# Reading the interface between a nanobody and a Bradyrhizobium phasin

The starting design was a 120-residue nanobody (VHH) that sat with its CDR2 and CDR3 loops against a helical surface of a phasin family protein from Bradyrhizobium. Every structure and ranking described here came from computation rather than experiment.

Target sequence: MKNQMVEVPRDVRELVAKTIDQTEKAFSFFFQQASLALPPSGDLALSFAEQNVATALEYARKLTAAHDMQEVVALQGDFLRKQIEHASKFMREFTPKP

Starting nanobody: QVQLVESGGGLVQAGGSLRLSCAASGSILHQMAVGWYRQAPGKQRELVAAISVFGITKYGDFVKGRFTISRGNAKNTVYLQMNSLSVEDTAVYYCAANAYMYSRGDPAYWGQGTQVTVSS

Co-folded model of the target and the binder:
Amino acid sequence: MKNQMVEVPRDVRELVAKTIDQTEKAFSFFFQQASLALPPSGDLALSFAEQNVATALEYARKLTAAHDMQEVVALQGDFLRKQIEHASKFMREFTPKP
Amino acid sequence: QVQLVESGGGLVQAGGSLRLSCAASGSILHQMAVGWYRQAPGKQRELVAAISVFGITKYGDFVKGRFTISRGNAKNTVYLQMNSLSVEDTAVYYCAANAYMYSRGDPAYWGQGTQVTVSS
């Protein structure tokens, strides 16, 4: 038998997926509580945090489904691009226009 | 290319209810903030309701608890439940989506709108 595949075991993939789901639920609870506790002036920072967490969780989910390093590299590039876009948009909203 | 399609509009008597739906191609809306906007003839477009990526909602002051925005289970659908409708709610209702909610919002995607008409 010479055919070998290096794959993450199914039960490990399932555990990681469940961990991501529990993390998402924890952040949902956190953001709901923060929304109630923060004054309206905190809405921009809260929305920025929401966007960053959502993007990171989606990236984590995509990584659990990746089958080769080319997919992993592409996913890393896409994630970095999105993070730069989020930071740029956030900075424009916080800084006065010159 | 994302397309948003509204449905559920129509004619309803005052005091009645309607449920508007917004559907997108693919499973993209779960990664976006989504809002419902309305525009009556001769008036400016105004926010009705918005829902963030993690489910934080906000409503225009005129809603006064009558409307509820929610996400569907399919990751591509957002709903607006409108109860206790009055003639002042008559407008074209638009679904709009944005990759974020931390600004006053230039939504990146807009639907074509669905007419809601409330008769007395």
């Amino acid at each position: 038998m010479k055919n070998q595949m290096v794959e993450v075991p199914r039960d490990v993939r399932e555990l990681v997926a469940k961990t991501i789901d529990q993390t998402e639920k924890a952040f949902s609870f956190f953001f709901q509580q923060a929304s109630l506790a923060l004054p309206p002036s905190g809405d921009l920072a809260l929305s920025f945090a929401e966007q960053n967490v959502a993007t990171a969780l989606e990236y984590a989910r995509k990584l659990t489904a990746a089958h080769d390093m080319q997919e992993v590299v592409a996913l890393q590039g896409d994630f970095l691009r999105k993070q730069i876009e989020h930071a740029s948009k956030f900075m424009r909203e916080f800084t006065p226009k010159p | 290319q994302v397309q948003l399609v509204e449905s559920g509009g129509g004619l309803v008597q005052a005091g009645g209810s309607l449920r508007l739906s917004c559907a997108a191609s693919g499973s993209i809306l779960h990664q976006m903030a989504v809002g419902w906007y309305r525009q009556a003839p001769g008036k400016q477009r105004e926010l009705v309701a918005a829902i963030s990526v993690f489910g934080i909602t906000k409503y225009g002051d005129f809603v006064k608890g009558r409307f509820t925005i929610s996400r569907g289970n399919a990751k591509n659908t957002v709903y607006l439940q409108m109860n206790s409708l009055s003639v002042e709610d008559t407008a074209v209702y638009y679904c709009a989506a944005n990759a974020y909610m931390y600004s006053r919002g230039d939504p990146a995607y807009w639907g074509q709108g669905t007419q809601v008409t409330v008769s007395s």

Numbering runs sequentially along each chain, without an antibody scheme. In CDR2, Phe54 lay among target Ser28, Phe31, Glu50, Val53, Ala54 and Leu57, with Ser52, Gly55 and Ile56 making contacts beside it. CDR3 reached target Gln51, Lys89 and Glu93. Each variant was built from, and compared with, the working design, meaning the best-ranked sequence up to that point.

## CDR2 against target Phe31 and Glu50

The first design carried p.Phe54Ile. Besides its side-chain contacts, Phe54 had made backbone hydrogen bonds to target Gln32 and Glu50. The design ranked far worse and could not be placed reliably on the target. Isoleucine is hydrophobic too, but it is shorter and branches near the backbone, so it probably could not fill the space of a flat ring.

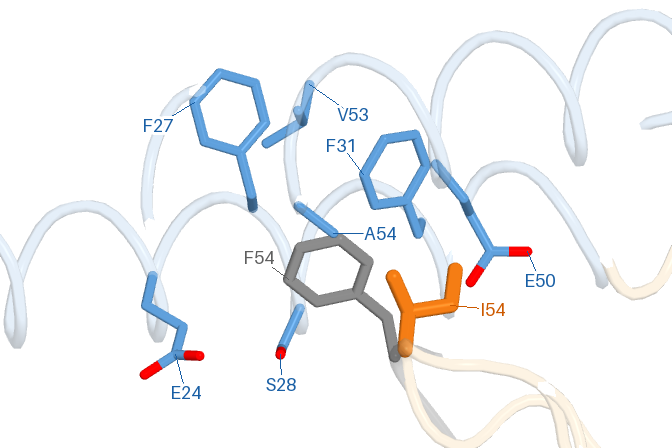
p.Phe54Ile overlaid on the earlier pose, with the old side chain gray, the new one orange, and target residues including Phe27, Phe31 and Val53 blue. Dashes in these pictures mark polar contacts in a single prediction; some don't hold up in repeat predictions, and the text doesn't count them.

Next came p.Gln31Ser + p.Ser52Tyr + p.Ile56Asn + p.Arg104Lys. Gln31 had only grazed the target, Ser52 had hydrogen-bonded to target Glu50, Ile56 had rested on target Phe31, Ser35 and Leu46, and Arg104 had formed a salt bridge with target Glu93. The modelled interaction got much weaker, with no dependable pose. Crowding at position 52 and lost hydrophobic surface at 56 are plausible causes, though neither was tested alone.

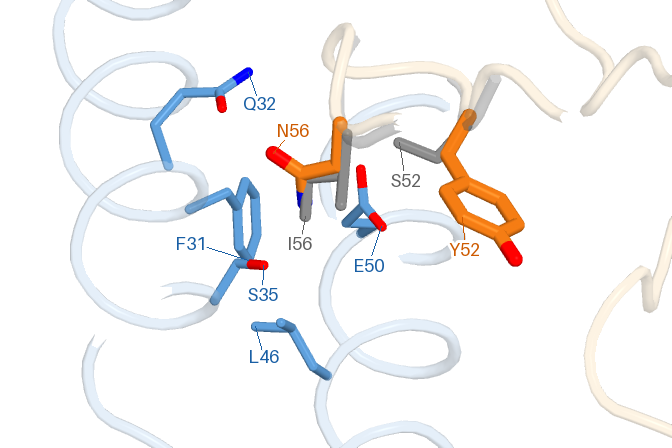
p.Ile56Asn and p.Ser52Tyr overlaid on the earlier pose, near target Phe31, Leu46 and Glu50.

## The CDR1 edge and the CDR3 contact patch

In p.Gln31His + p.Met101Tyr, both old residues were peripheral: Gln31 had brushed target Gln51, Glu58 and Lys82, and Met101 had brushed target Ser47. The ranking stayed about level, so neither substitution was kept. His31 remained marginal, while Tyr101 leaned on target Leu44 and Glu93. Binder Phe54 picked up target Phe27, but Ala99 lost its backbone hydrogen bond to target Gln51, so gains and losses may have cancelled.

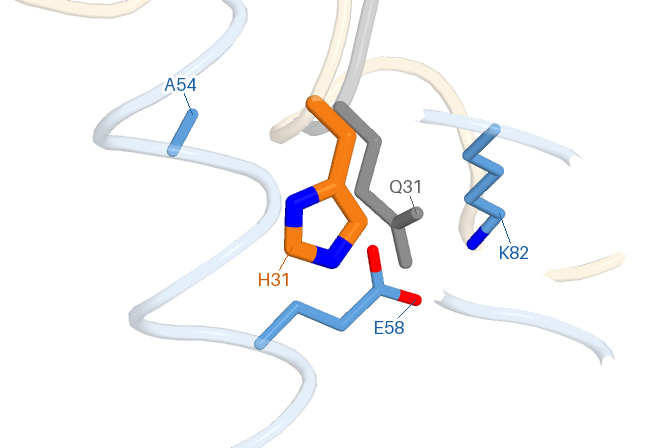
p.Gln31His beside target Ala54, Glu58 and Lys82.

The pair p.Gly55Leu + p.Tyr100Asp replaced a glycine whose backbone bonded to target Gln32 and a ring that lay against target Gln51 and Lys89. It ranked worse, and its placement was uncertain. Leucine may have strained the CDR2 turn, or aspartate may have been a poor exchange for aromatic surface, even with a lysine nearby.

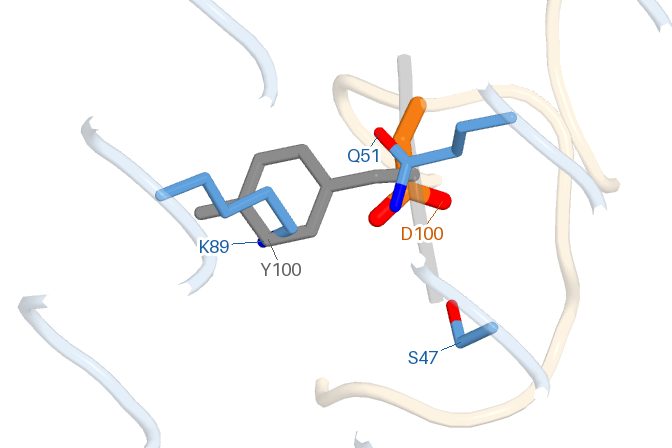
p.Tyr100Asp with target Ser47, Gln51 and Lys89.

On its own, p.Gln31Lys put a positive charge where glutamine had skimmed target Glu58 and its neighbours. The modelled interaction was essentially unchanged, and the start remained the working design. Lys31 did form a salt bridge with target Glu58, but at an interface edge such a pair may barely repay the cost of displacing water.

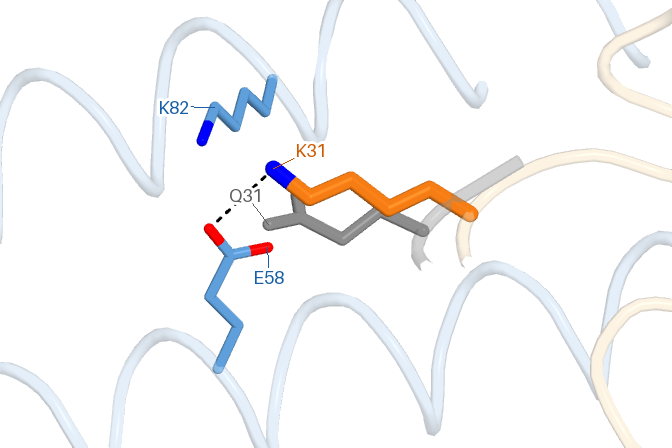
p.Gln31Lys near target Glu58 and Lys82.

The design p.Thr57Ile + p.Tyr100Phe changed a threonine with no stable target contact and removed the hydroxyl from the ring beside target Gln51 and Lys89. It ranked better and became the working design. Ile57 still made no lasting contact, whereas Phe100 now also met target Ser47, Phe48, Phe90 and Glu93. Binder Phe54 gained target Phe27 and a backbone bond to target Ser28, although Ala99 lost its bond to target Gln51. The less polar ring probably settled more easily beside the target's phenylalanines, but an indirect contribution from Ile57 cannot be excluded.

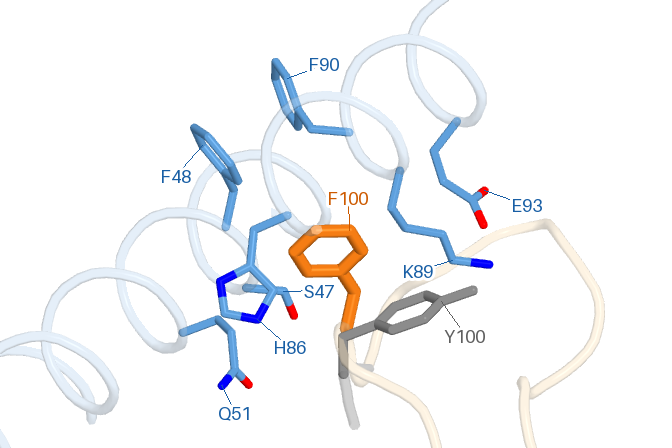
p.Tyr100Phe among target Phe48, Gln51, Lys89 and Phe90.

With p.Met101Thr, the residue replaced was now bonding to target Ser47 through its backbone. The ranking hardly moved, and methionine stayed. Thr101 had no persistent contact, which suggests that this position contributed little in that setting.

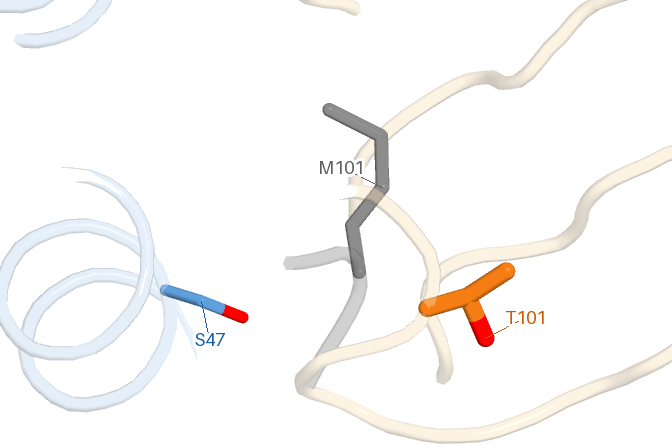
p.Met101Thr next to target Ser47.

## Binder position 54 and the surrounding loops

Another design combined p.Phe54Met + p.Gly55Glu + p.Ile56Leu + p.Ser103Lys. Phe54 had occupied the patch around target Phe27 and Phe31, Gly55 had lightly touched target Gln32 and Glu50, Ile56 had covered target Phe31, Gln32 and Ser35, and Ser103 had hydrogen-bonded to target Glu93. It ranked far worse, and no convincing pose emerged. Reshaping adjacent CDR2 residues while adding a negative charge near target Glu50 may have spoiled the loop's fit.

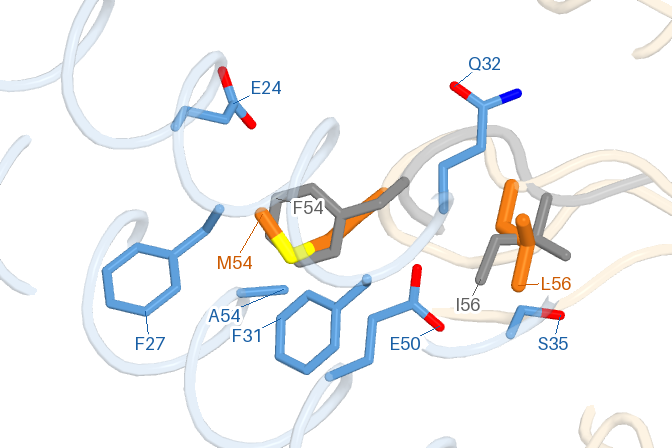
p.Phe54Met and p.Ile56Leu with target Phe27, Phe31, Ser35 and Glu50.

In p.Ser52Met + p.Phe54Trp + p.Ala99Gly + p.Arg104Gly, the same ring was replaced along with the serine bonded to target Glu50. Ala99 had only grazed target Gln51 and His86, and Arg104 target Glu93, Thr95 and Lys97. The modelled interaction became far weaker, leaving no trustworthy contacts to inspect. The larger CDR2 side chains may have been too bulky, and the glycines may have loosened CDR3.

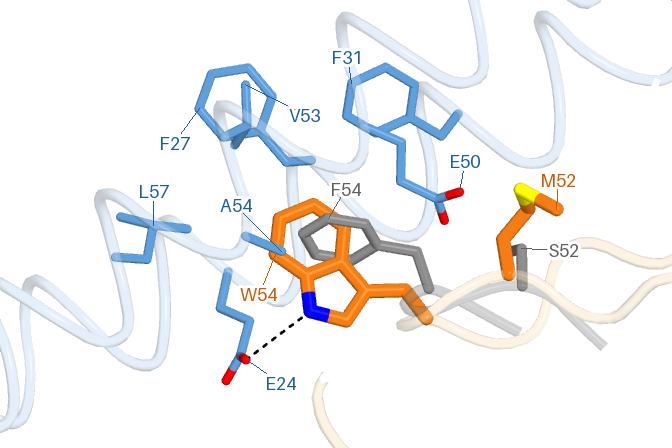
p.Phe54Trp and p.Ser52Met with target Phe27, Phe31, Glu50 and Leu57.

The pair p.Gln31Trp + p.Phe54Met changed that ring together with Gln31, whose backbone by then bonded to target Gln51. This design ranked worse. Trp31 kept the bond and lay against target Glu58. Met54 still reached target Phe27 and Phe31 but lost target Glu24, Val53 and Leu57, as well as the backbone bond to target Gln32. Incomplete filling of the patch is the likely explanation, although Trp31 could share the blame.

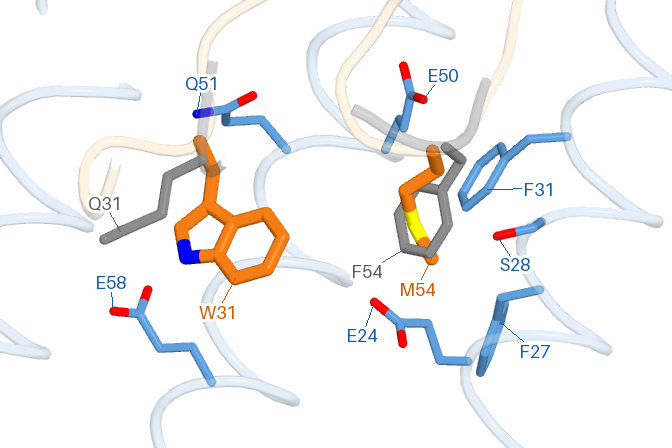
p.Phe54Met and p.Gln31Trp with target Phe27, Phe31, Gln51 and Glu58.

## The loops around target Gln51

The single substitution p.Met32Asn altered a CDR1 residue that had made only glancing contact with target Gln51. The modelled interaction got stronger, and this became the working design. Asn32 had no stable contact with the target, so the contacts do not explain the gain.

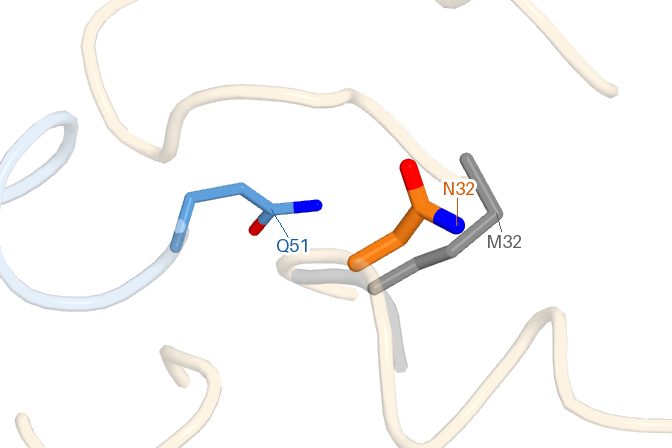
p.Met32Asn near target Gln51.

Then came p.Asn32Lys + p.Ser52Tyr + p.Ala99Asp + p.Phe100Leu. Asn32 had not engaged the target, Ser52 had bonded to target Glu50, and Ala99 had skimmed target Ser47, Gln51 and Lys89. Phe100 had nestled among those last residues and target Leu44, Phe48 and Phe90. The design ranked far worse and had no reliable pose. Tyrosine may have crowded position 52, and leucine may have underfilled the site at 100, but the effects cannot be separated.

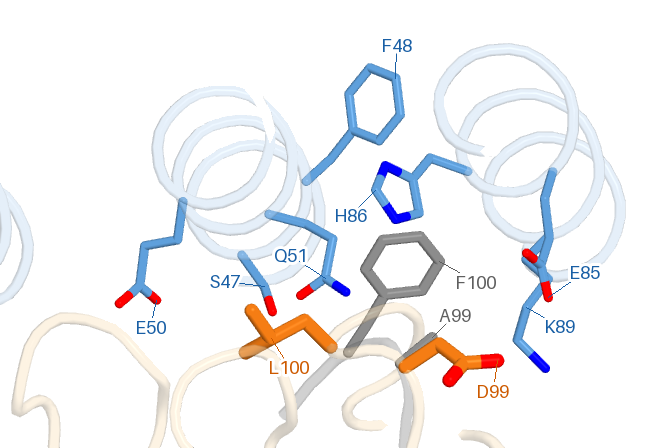
p.Phe100Leu and p.Ala99Asp overlaid on the earlier pose, near target Phe48, Gln51, His86 and Lys89.

The design p.His30Ala + p.Gln31His + p.Phe100Tyr + p.Arg104Gly returned the hydroxyl to the ring beside target Phe48 and Phe90. His30 had brushed target Glu58, the Gln31 backbone had bonded to target Gln51, and Arg104 had lain against target Glu93 and hydrogen-bonded with it. The result ranked worse. Ala30 made no lasting contact, while His31 kept the backbone bond and met target Glu58. Tyr100 stayed in its site and bonded to the backbone of target His86 but lost target Gln51, and Gly104 scarcely reached target Glu93. Losing the arginine's contacts or accommodating the hydroxyl could each have carried a cost.

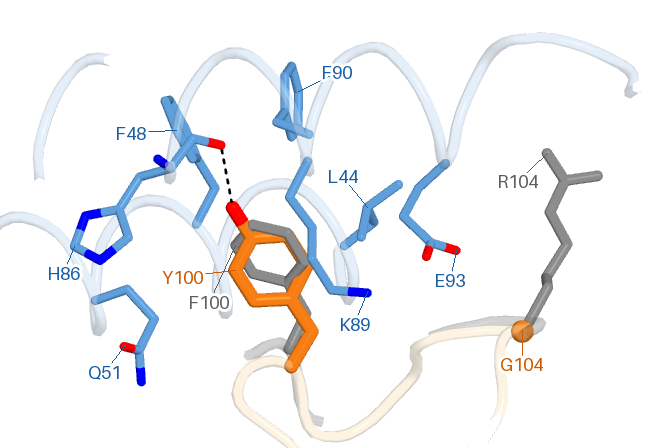
p.Phe100Tyr and p.Arg104Gly with target Phe48, His86, Phe90 and Glu93.

In p.Asn32Met + p.Val53Leu + p.Ala99Leu + p.Ala108Asp, binder Asn32 and Ala108 had lacked stable contacts. Binder Val53 had grazed target Glu50, Gln51 and Ala54, and Ala99 target Ser47, Gln51 and Lys89. The modelled interaction got stronger, and the whole set entered the working design, including the return to Met32.

Met32 made no lasting contact, but both leucines rested on target Gln51. Leu99 also bonded to it through the backbone and reached target His86 and Lys89. Asp108 formed a salt bridge with target Lys89, and binder Tyr102 gained a backbone bond to target Ser47. Filling loose spaces and pairing a charge probably helped, though no single substitution can take the credit.

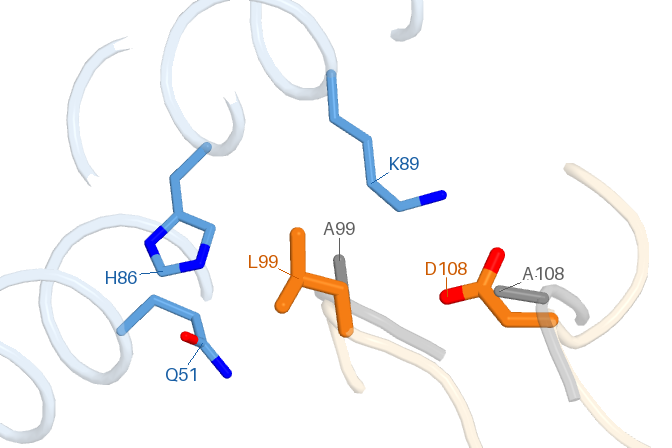
p.Ala99Leu and p.Ala108Asp with target Gln51, His86 and Lys89.

## CDR3 along target Ser47, Phe48 and Phe90

The pair p.Phe100Met + p.Tyr102Thr replaced the ring seated by target Leu44, Phe48 and Phe90, and a tyrosine that lay on target Asp43 while its backbone bonded to target Ser47. It ranked worse. Met100 lost target Leu44 and Gln51, and Thr102 traded the tyrosine's contacts for target Leu44. Binder Leu99 no longer pressed against target Gln51 and His86, and Ser103 lost its bond to target Glu93. A new salt bridge from binder Lys58 to target Asp43 apparently could not offset the looser CDR3 fit.

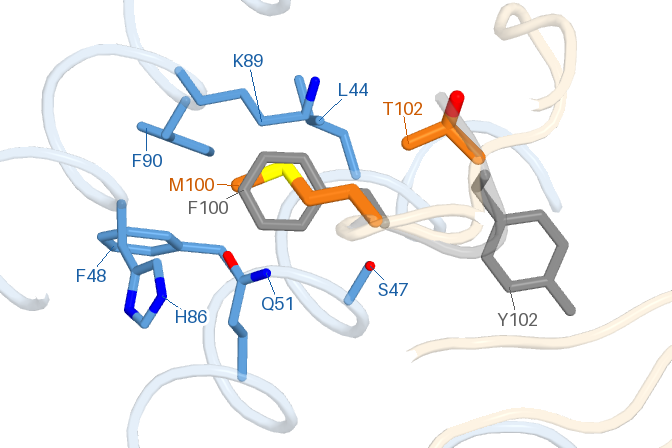
p.Phe100Met and p.Tyr102Thr with target Leu44, Ser47, Phe48 and Phe90.

With p.Gly55Ile + p.Met101Asp, the old glycine had lightly touched target Gln32, and the methionine backbone had bonded to target Ser47. The modelled interaction got far weaker, and the nanobody's position became uncertain. A branched residue may not suit the CDR2 turn, or aspartate may be unwelcome near acidic target Glu93.

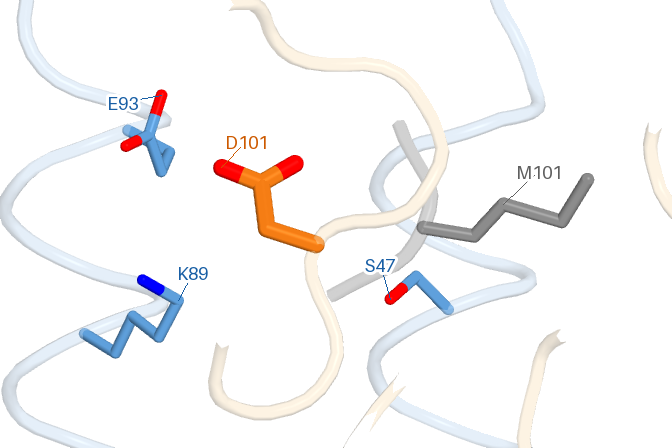
p.Met101Asp near target Ser47, Lys89 and Glu93.

The substitution p.Phe100Trp enlarged the ring that sat among target Leu44, Ser47, Phe48, Gln51, Lys89 and Phe90. It ranked worse. Trp100 kept those partners and added target Glu93, and binder Ser103 gained a bond to target Lys89. However, binder Gln31 and Met101 lost their backbone bonds, and Leu99 lost target His86. The bigger ring probably fitted only by nudging other residues out of place.

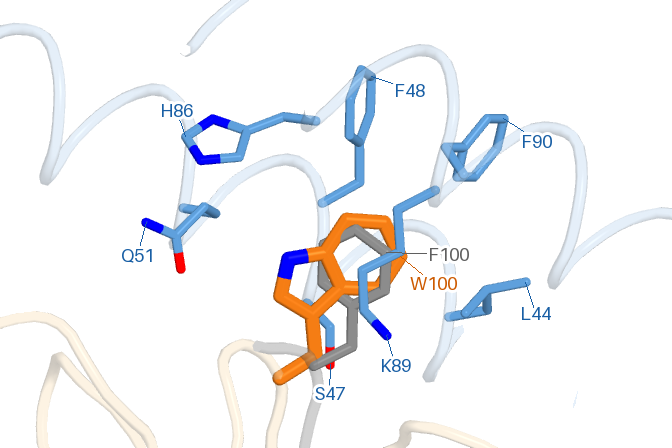
p.Phe100Trp among target Leu44, Phe48, Lys89 and Phe90.

The design p.Leu53Phe + p.Leu99Pro replaced both leucines resting on target Gln51, of which Leu99 also met target His86 and Lys89. It ranked far worse. Phe53 shifted to target Glu24 and Ala54, with a backbone bond to target Glu50. Pro99 still touched target Gln51 and His86 but lost target Lys89 and its own backbone bond. Binder Met101 and Tyr102 lost their bonds to target Ser47, and Phe100 exchanged target Leu44 for His86. Proline lacks an amide hydrogen and restricts the backbone, so it plausibly distorted CDR3, although Phe53 may also have contributed.

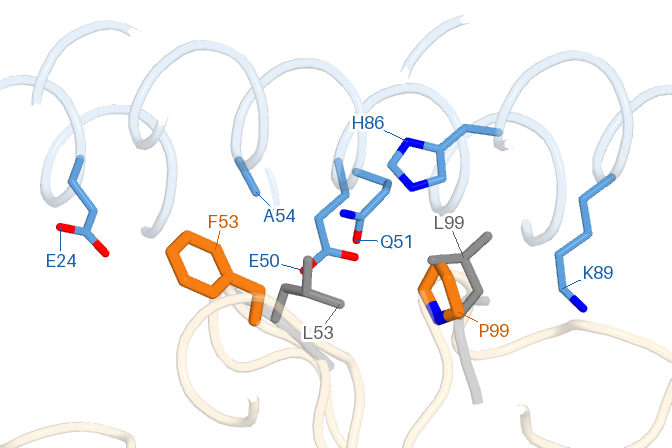
p.Leu99Pro and p.Leu53Phe with target Glu24, Gln51, Ala54 and His86.

## The whole interface

The best design overall was the start with p.Val53Leu + p.Thr57Ile + p.Ala99Leu + p.Tyr100Phe + p.Ala108Asp. It ranked far better than the start, and its interface was predicted with moderate confidence.

Final nanobody: QVQLVESGGGLVQAGGSLRLSCAASGSILHQMAVGWYRQAPGKQRELVAAISLFGIIKYGDFVKGRFTISRGNAKNTVYLQMNSLSVEDTAVYYCAANLFMYSRGDPDYWGQGTQVTVSS

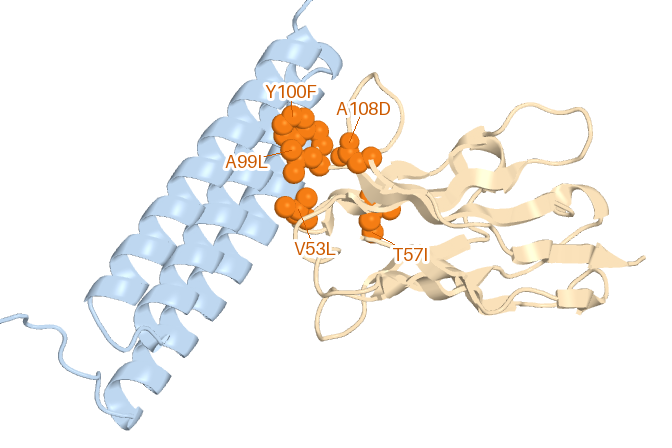
The final complex, with the target pale blue, the binder pale orange, and side chains that differ from the start as orange spheres.

The predictions favor a binder anchored by phenylalanines: Phe54 against target Phe27, Phe31, Val53 and Leu57, and Phe100 against target Leu44, Phe48 and Phe90. Shape appeared to matter as well as hydrophobicity, since isoleucine at 54 and tryptophan at 100 each lowered the ranking on their own.

Around those anchors, the evidence came mostly from combined substitutions. It favors a small hydrogen-bonding Ser52 facing target Glu50, glycine at 55, hydrophobic Ile56, leucines at 53 and 99 against target Gln51, and acidic Asp108 opposite target Lys89. The preferred CDR3 also kept its backbone bonds to target Ser47 and Gln51, with Ser103 and Arg104 engaging target Glu93.

The predictions argue against bulk at binder positions 52 and 55, proline at 99, and replacing either phenylalanine. Positions 31 and 101 tolerated some changes, but extra contacts there, even a salt bridge, brought no clear gain in predicted binding.